Side-chain changes in a minibinder against 6-carboxy-5,6,7,8-tetrahydropterin synthase

The target is 6-carboxy-5,6,7,8-tetrahydropterin synthase from Phycisphaerae.

Target sequence: MAANGRQSPDMWTVSVETHFWASHRLTLPDGSKEPAHSHNFSVTADVGTEKITDMGLVMDFRRLKAMLDKIVADFDNVALDGIDYFKQNNPTAENVAKYIYEQLQPKLHKDVKLEAIRIIEEPGCSAKFTGPH

Starting binder sequence: NDRPFTPGEQKPAAEQANVYVLNLENIHKELKAIDEDELAALLQKEIEKFKAIADNPTRKQLQDLKEYLARMKTVYAKKKAEAELRARLQAQ

A model of the two together, with the target as the first chain:
Amino acid sequence: MAANGRQSPDMWTVSVETHFWASHRLTLPDGSKEPAHSHNFSVTADVGTEKITDMGLVMDFRRLKAMLDKIVADFDNVALDGIDYFKQNNPTAENVAKYIYEQLQPKLHKDVKLEAIRIIEEPGCSAKFTGPH
Amino acid sequence: NDRPFTPGEQKPAAEQANVYVLNLENIHKELKAIDEDELAALLQKEIEKFKAIADNPTRKQLQDLKEYLARMKTVYAKKKAEAELRARLQAQ
């Protein structure tokens, strides 16, 4: 940082959270499938910017929540392993986070950054995807 | 909708019914965790009835199960919020 003479800018982040109830069956390393089981998955989206709007906002968090809700609506009451993406990518919390990230990112304005999608399957058990680096 | 499922429709319908039952079973666990034992016991009775038909549901049974799950999600969310508020007030 100091070697190039630049200061890190201020960063603002807003977060929204939603939930969906879905089942999944993971394919194990030996090729067999575990029994199906259900979770109330928690999803958090973090969106940030270096420059807030004239109203002092990163973006309208109600709009962000509605976008996230629309994406996860396709998962609610679904066996995740039946969704095409998850037929090719084991429906782990990691891959669910990545998929949601990939669905949400193109819907956001260019002036904000989707910093992370976090999935909680059970209390204390979470996975986070922060996008390509 | 009174038309029977064809064999090709029946397998996906049963798979969907079993996902709904799994979700109800998880709600049952969550209700027990917030000490809603009477409501959990009522839910358990309904789960047993839906499990009995889940592998071969009619169109009406599948829709009834879907609607029941939606209602129980709403009931659970309300009970969870009440339990959290009660716990916060008792800690004061």

Every structure and outcome here reflects a computed prediction of the interface rather than an experimental measurement.

Trial 1. With p.Leu22Asn, predicted affinity falls relative to the starting design, which remains the current lead. Leu22, on the binder's first helix, rests against target Ala36. A shorter, polar amide is probably a poor partner for that methyl group, although the variant cannot be placed reliably on the target.

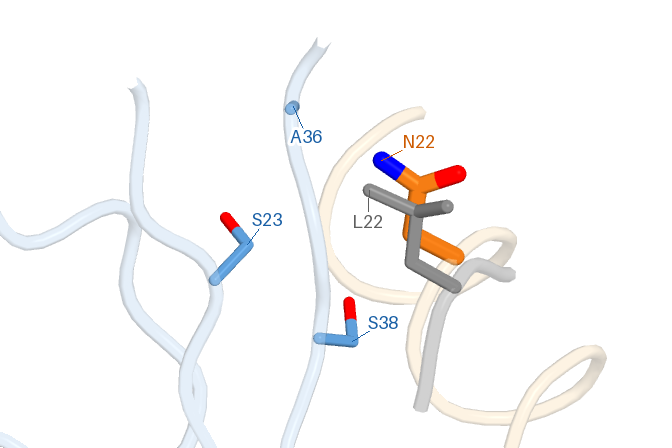
Binder p.Leu22Asn, with the old side chain in gray, the new one in orange, and target Ser23, Ala36 and Ser38 in blue. In every panel, a dashed line is a polar contact in that particular model; the discussion ignores those that don't recur across predictions.

Trial 2. The change p.Leu22Glu lowers predicted affinity and is dropped. No dependable binding arrangement emerges. Taking leucine's place against target Ala36 would presumably cost the carboxylate some of its surrounding water, with no compensating charge on the alanine.

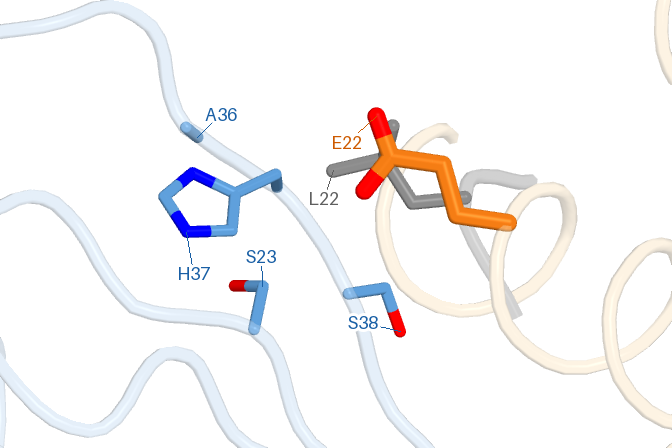
Binder p.Leu22Glu with target Ser23, Ala36, His37 and Ser38.

Trial 3. Predicted affinity falls with p.Leu22Trp, so leucine stays. Tryptophan is hydrophobic but much bulkier, and the binder's placement becomes uncertain. Together, the three replacements suggest that the surface at target Ala36 prefers a nonpolar partner of moderate size.

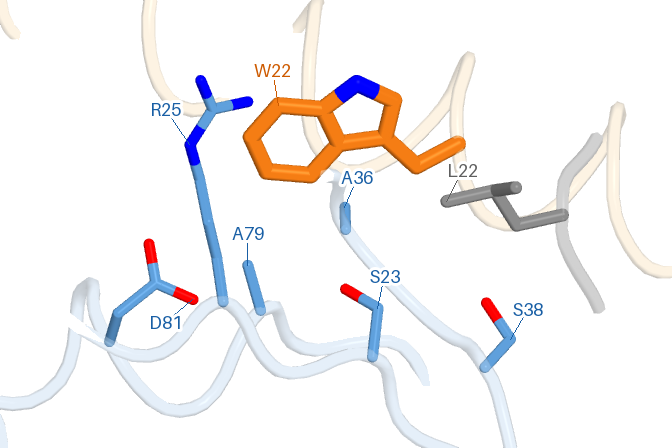
Binder p.Leu22Trp with target residues including Ser23, Ala36, Ser38 and Ala79.

Trial 4. Introducing p.Asn26Pro makes predicted affinity fall, and the current lead stands. Binder Asn26 lies against target Trp21, whereas the variant has no trustworthy modelled position. Proline lacks the backbone hydrogen needed for helical hydrogen bonding and may distort the first helix.

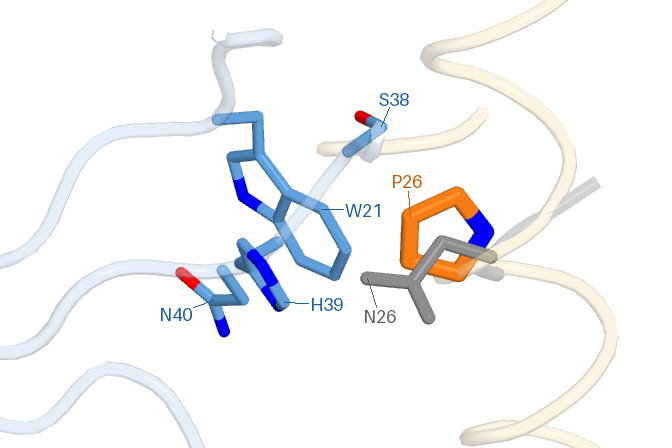
Binder p.Asn26Pro with target Trp21, Ser38, His39 and Asn40.

Trial 5. The combination p.Leu22Trp + p.Asn26Leu + p.Lys73His lowers predicted affinity and is set aside. Lys73, on the binder's third helix, lies against target Trp21, forms a salt bridge with target Asp76 and hydrogen-bonds to target Asn77. Shorter, mostly neutral histidine is unlikely to do all this. However, the new contacts are uncertain, and tryptophan at position 22 is already unfavorable alone, so the loss cannot be apportioned.

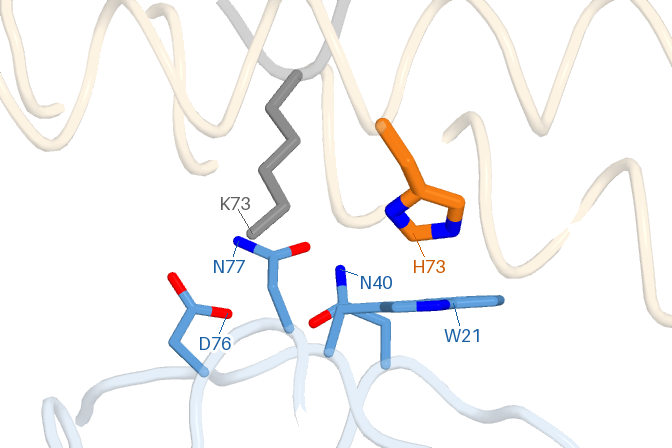
Binder p.Lys73His with target Trp21, Asn40, Asp76 and Asn77.

Trial 6. With p.Asn23Ile, predicted affinity rises sharply, and the variant becomes the current lead. Asn23, on the binder's first helix, touches target Trp21 and hydrogen-bonds to its backbone and to target Ser38 and Asn77. Isoleucine gives up those bonds and nestles against Trp21 and Asn77. Nearby, the backbone of binder Leu22 gains a hydrogen bond to target Ser38, while binder Val19 loses contact with target Asn77. A likely explanation is that the amide's bonds barely repay its removal from water, whereas burying a hydrocarbon beside an indole ring is favorable.

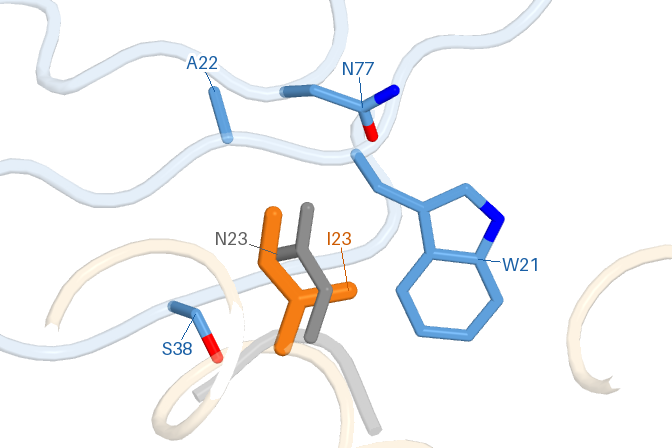
Binder p.Asn23Ile with target Trp21, Ala22, Ser38 and Asn77.

Trial 7. The change p.Lys73Ser brings a steep fall in predicted affinity and is not kept. The complex can no longer be modelled with confidence. Serine has no charge to offer target Asp76 and is probably too short to reproduce lysine's contacts with target Trp21 and Asn77.

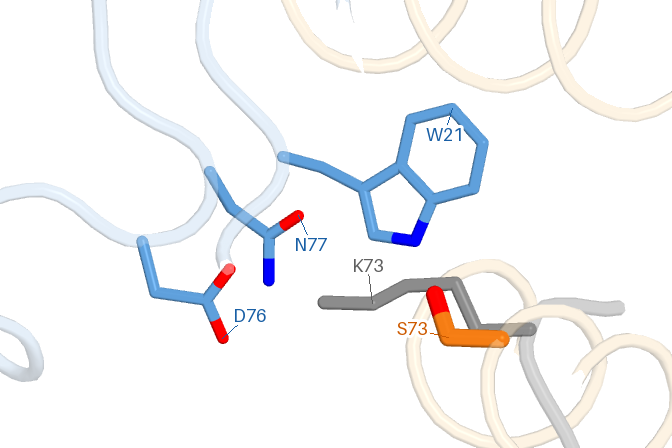
Binder p.Lys73Ser with target Trp21, Asp76 and Asn77.

Trial 8. For p.Leu69Tyr + p.Lys73Ala + p.Tyr76Leu, predicted affinity falls far below that of the current lead. All three sit on the binder's third helix, where Leu69 grazes target Asn77 and both Lys73 and Tyr76 lean on target Trp21. Removing the lysine's charge while trimming the cover over Trp21 could explain the loss, but no reliable arrangement is available to confirm it.

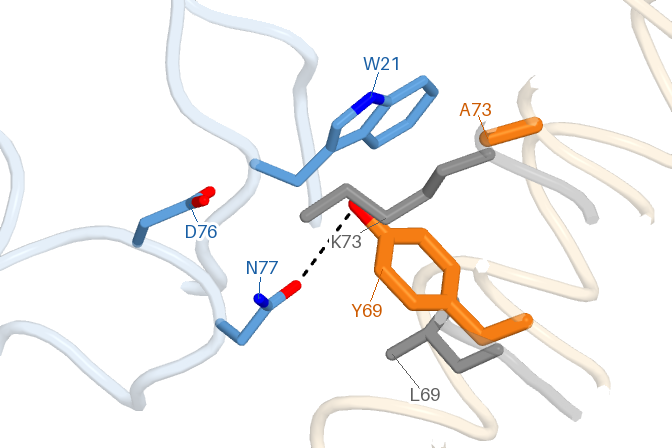
Binder p.Lys73Ala + p.Leu69Tyr with target Trp21, Asp76 and Asn77.

Trial 9. Together, p.Ile23Asn + p.Ile47Val + p.Thr74Lys greatly lower predicted affinity and are discarded. Binder Asn23 regains hydrogen bonds to target Ser38 and Asn77, and binder Asn26 and Val19 pick up packing against those two residues, respectively. The bond from binder Leu22's backbone to Ser38 disappears. Positions 47 and 74, on the second and third helices, make no lasting target contact before or after, so position 23 is the likeliest cause, though it is not isolated here.

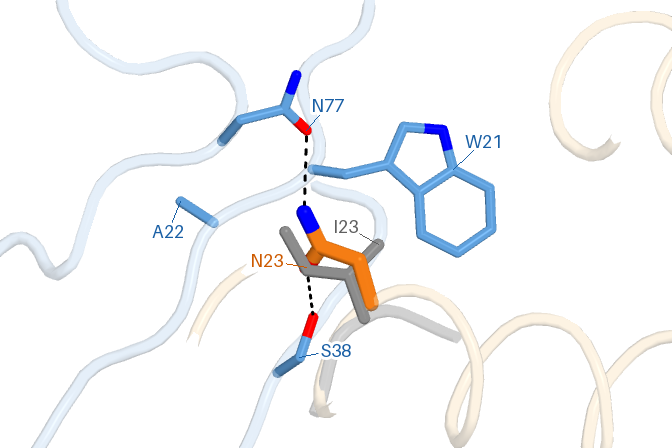
Binder p.Ile23Asn with target Trp21, Ala22, Ser38 and Asn77.

Trial 10. With p.Glu30Gln, predicted affinity rises, and the change joins Ile23 in the current lead. Glu30, on the binder's first helix, holds a negative charge near target Glu122. Glutamine is similar in size but neutral, and only brushes target Trp21 and Asn40. The gain therefore seems to come mainly from relieving repulsion.

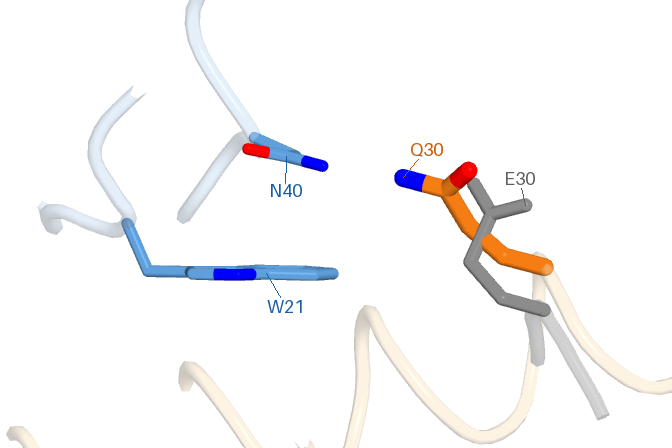
Binder p.Glu30Gln with target Trp21 and Asn40.

Trial 11. The change p.Asn26His lowers predicted affinity, so asparagine is retained. Histidine preserves the contact with target Trp21 and the hydrogen bond to the backbone of target Ser38, and adds packing against Ser38. However, binder Lys29 loses its salt bridge to target Glu122, which may outweigh what the larger ring adds.

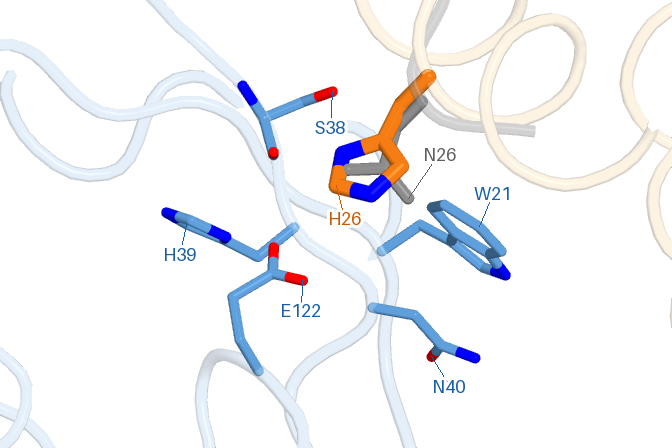
Binder p.Asn26His with target Trp21, Ser38, His39, Asn40 and Glu122.

Trial 12. After p.Lys73Thr, predicted affinity falls, leaving the current lead in place. Threonine scarcely reaches target Trp21 and makes neither the salt bridge to target Asp76 nor the hydrogen bond to target Asn77. Binder Leu69 now settles against Asn77, apparently without making up the difference.

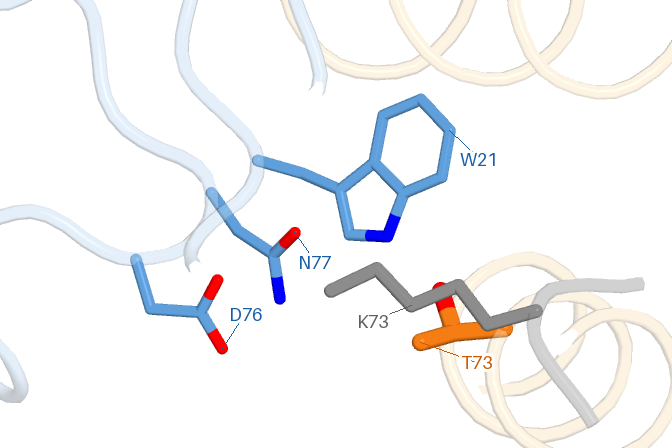
Binder p.Lys73Thr with target Trp21, Asp76 and Asn77.

Trial 13. The combination p.Ile27Leu + p.Ala33Arg + p.Leu69Val raises predicted affinity, and all three changes enter the current lead. On the binder's first helix, Leu27 meets target Trp21 as isoleucine does. Where Ala33 has no steady partner, Arg33 forms a salt bridge with target Glu122 and lies against target Pro123. Binder position 69 still only grazes target Asn77, and binder Asn26 gains contact with target His39. The new charge pair is a plausible contributor, but no variant tests it alone.

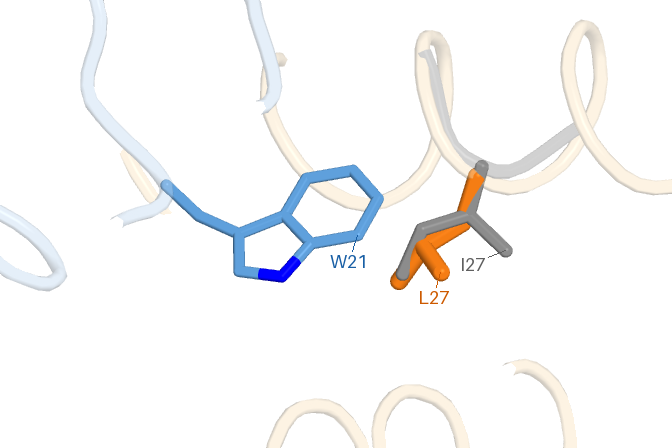
Binder p.Ile27Leu with target Trp21.

Trial 14. With p.Tyr20Glu, predicted affinity falls sharply, and tyrosine stays. This ring on the binder's first helix rests on target Asn77. A flexible carboxylate probably cannot supply the same broad surface, though the variant's placement is too uncertain to show its contacts.

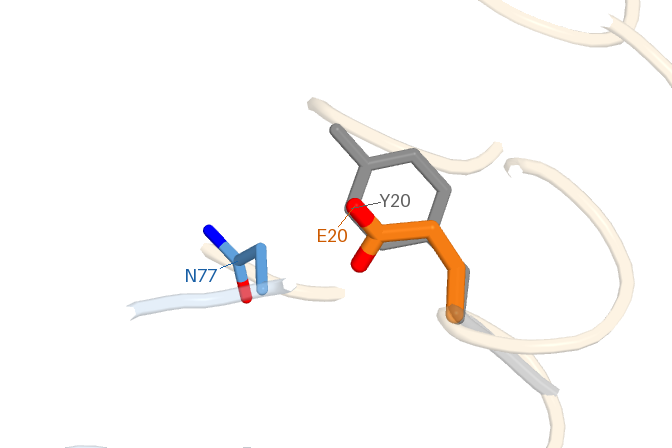
Binder p.Tyr20Glu, laid onto the earlier design's pose, with target Asn77.

Trial 15. Introducing p.Lys73Ala causes a large fall in predicted affinity, and the change is rejected. Alanine still touches target Trp21 but loses the polar links to target Asp76 and Asn77. Binder Asn26 and Gln30 gain hydrogen bonds to target Glu122, while Asn26 leaves target His39. As with serine and threonine, the result suggests that this site needs lysine's reach and charged tip.

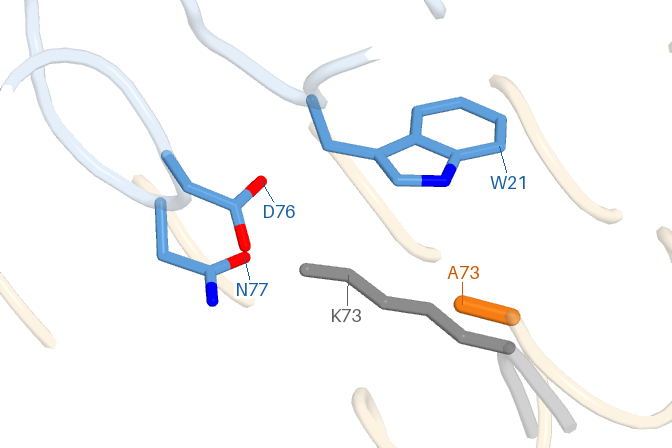
Binder p.Lys73Ala with target Trp21, Asp76 and Asn77.

Trial 16. For p.Leu27Phe, predicted affinity falls, and the current lead is unchanged. Both side chains press against target Trp21, so the contacts do not explain the difference. The larger, rigid ring may simply fit less comfortably.

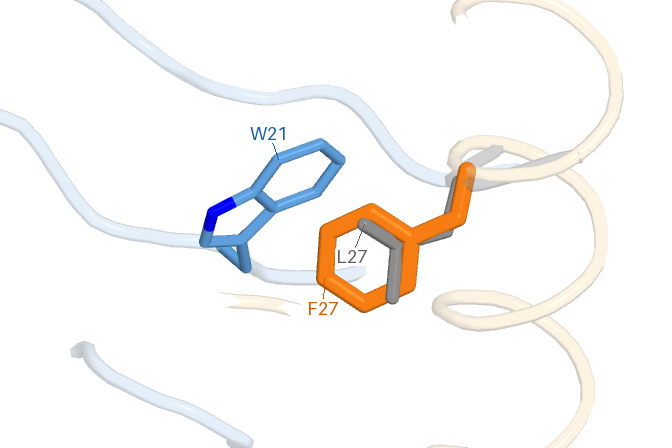
Binder p.Leu27Phe with target Trp21.

Trial 17. Combining p.Gln16Met + p.Leu22Asp + p.Leu27Lys lowers predicted affinity steeply, and none is carried forward. In the current lead, Gln16 hydrogen-bonds to the backbone of target Asn77, Leu22 covers target Ala36 and His37, and Leu27 meets target Trp21. The variant has no dependable placement. It removes an amide and puts charges at two packing positions on the first helix, any of which could contribute.

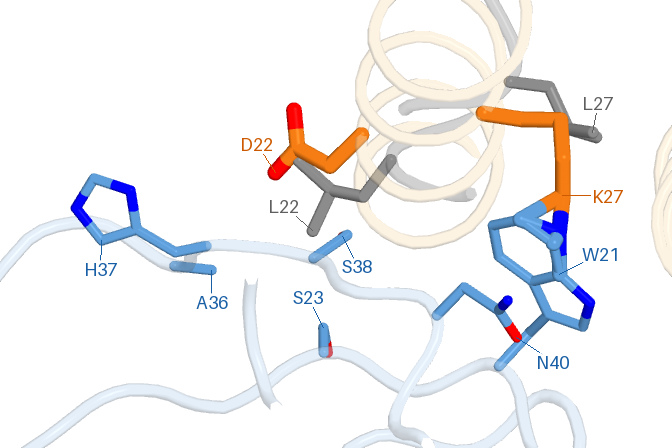
Binder p.Leu22Asp + p.Leu27Lys with target residues including Trp21, Ala36, His37 and Ser38.

Trial 18. With p.Ile23Asn alone, predicted affinity falls, so isoleucine remains. Asparagine again hydrogen-bonds to target Ser38, Asn77 and the Trp21 backbone, while binder Leu22 loses its backbone bond to Ser38. This supports the inference that nonpolar packing serves the position better than side-chain hydrogen bonds.

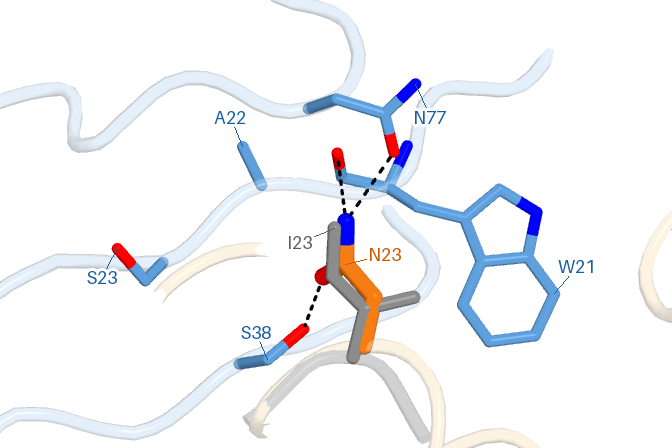
Binder p.Ile23Asn with target Trp21, Ala22, Ser23, Ser38 and Asn77.

The best design overall is that of trial 13, carrying p.Asn23Ile + p.Ile27Leu + p.Glu30Gln + p.Ala33Arg + p.Leu69Val. Its predicted affinity is far above that of the start, and its interface is modelled with confidence.

Final binder sequence: NDRPFTPGEQKPAAEQANVYVLILENLHKQLKRIDEDELAALLQKEIEKFKAIADNPTRKQLQDLKEYVARMKTVYAKKKAEAELRARLQAQ

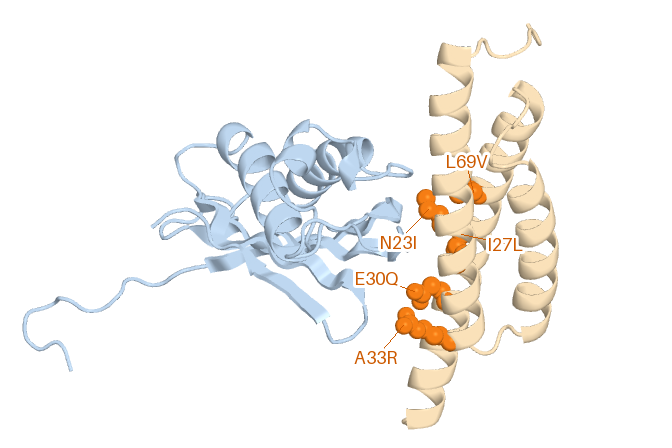
The whole final complex, with the target in pale blue, the binder in pale orange and side chains that differ from the start as orange spheres.

The predictions favor a binder that surrounds target Trp21 with Ile23, Asn26 and Leu27 from the first helix and Lys73 and Tyr76 from the third. Medium-sized aliphatic side chains suit binder positions 22, 23 and 27, and a compact amide suits position 26. Target Asn77 is best served by keeping binder Tyr20 and Lys73, whose charge also pairs with target Asp76. Binder Gln16 and Val19 add contacts along the same target loop. Near target Glu122, the favored pattern is a neutral residue at binder position 30 flanked by Lys29 and Arg33, though neither positive charge is tested separately.

The predictions disfavor polar or very bulky residues at binder position 22, asparagine at 23, proline or histidine at 26, phenylalanine at 27, glutamate at 20 or 30, and short, uncharged replacements for Lys73.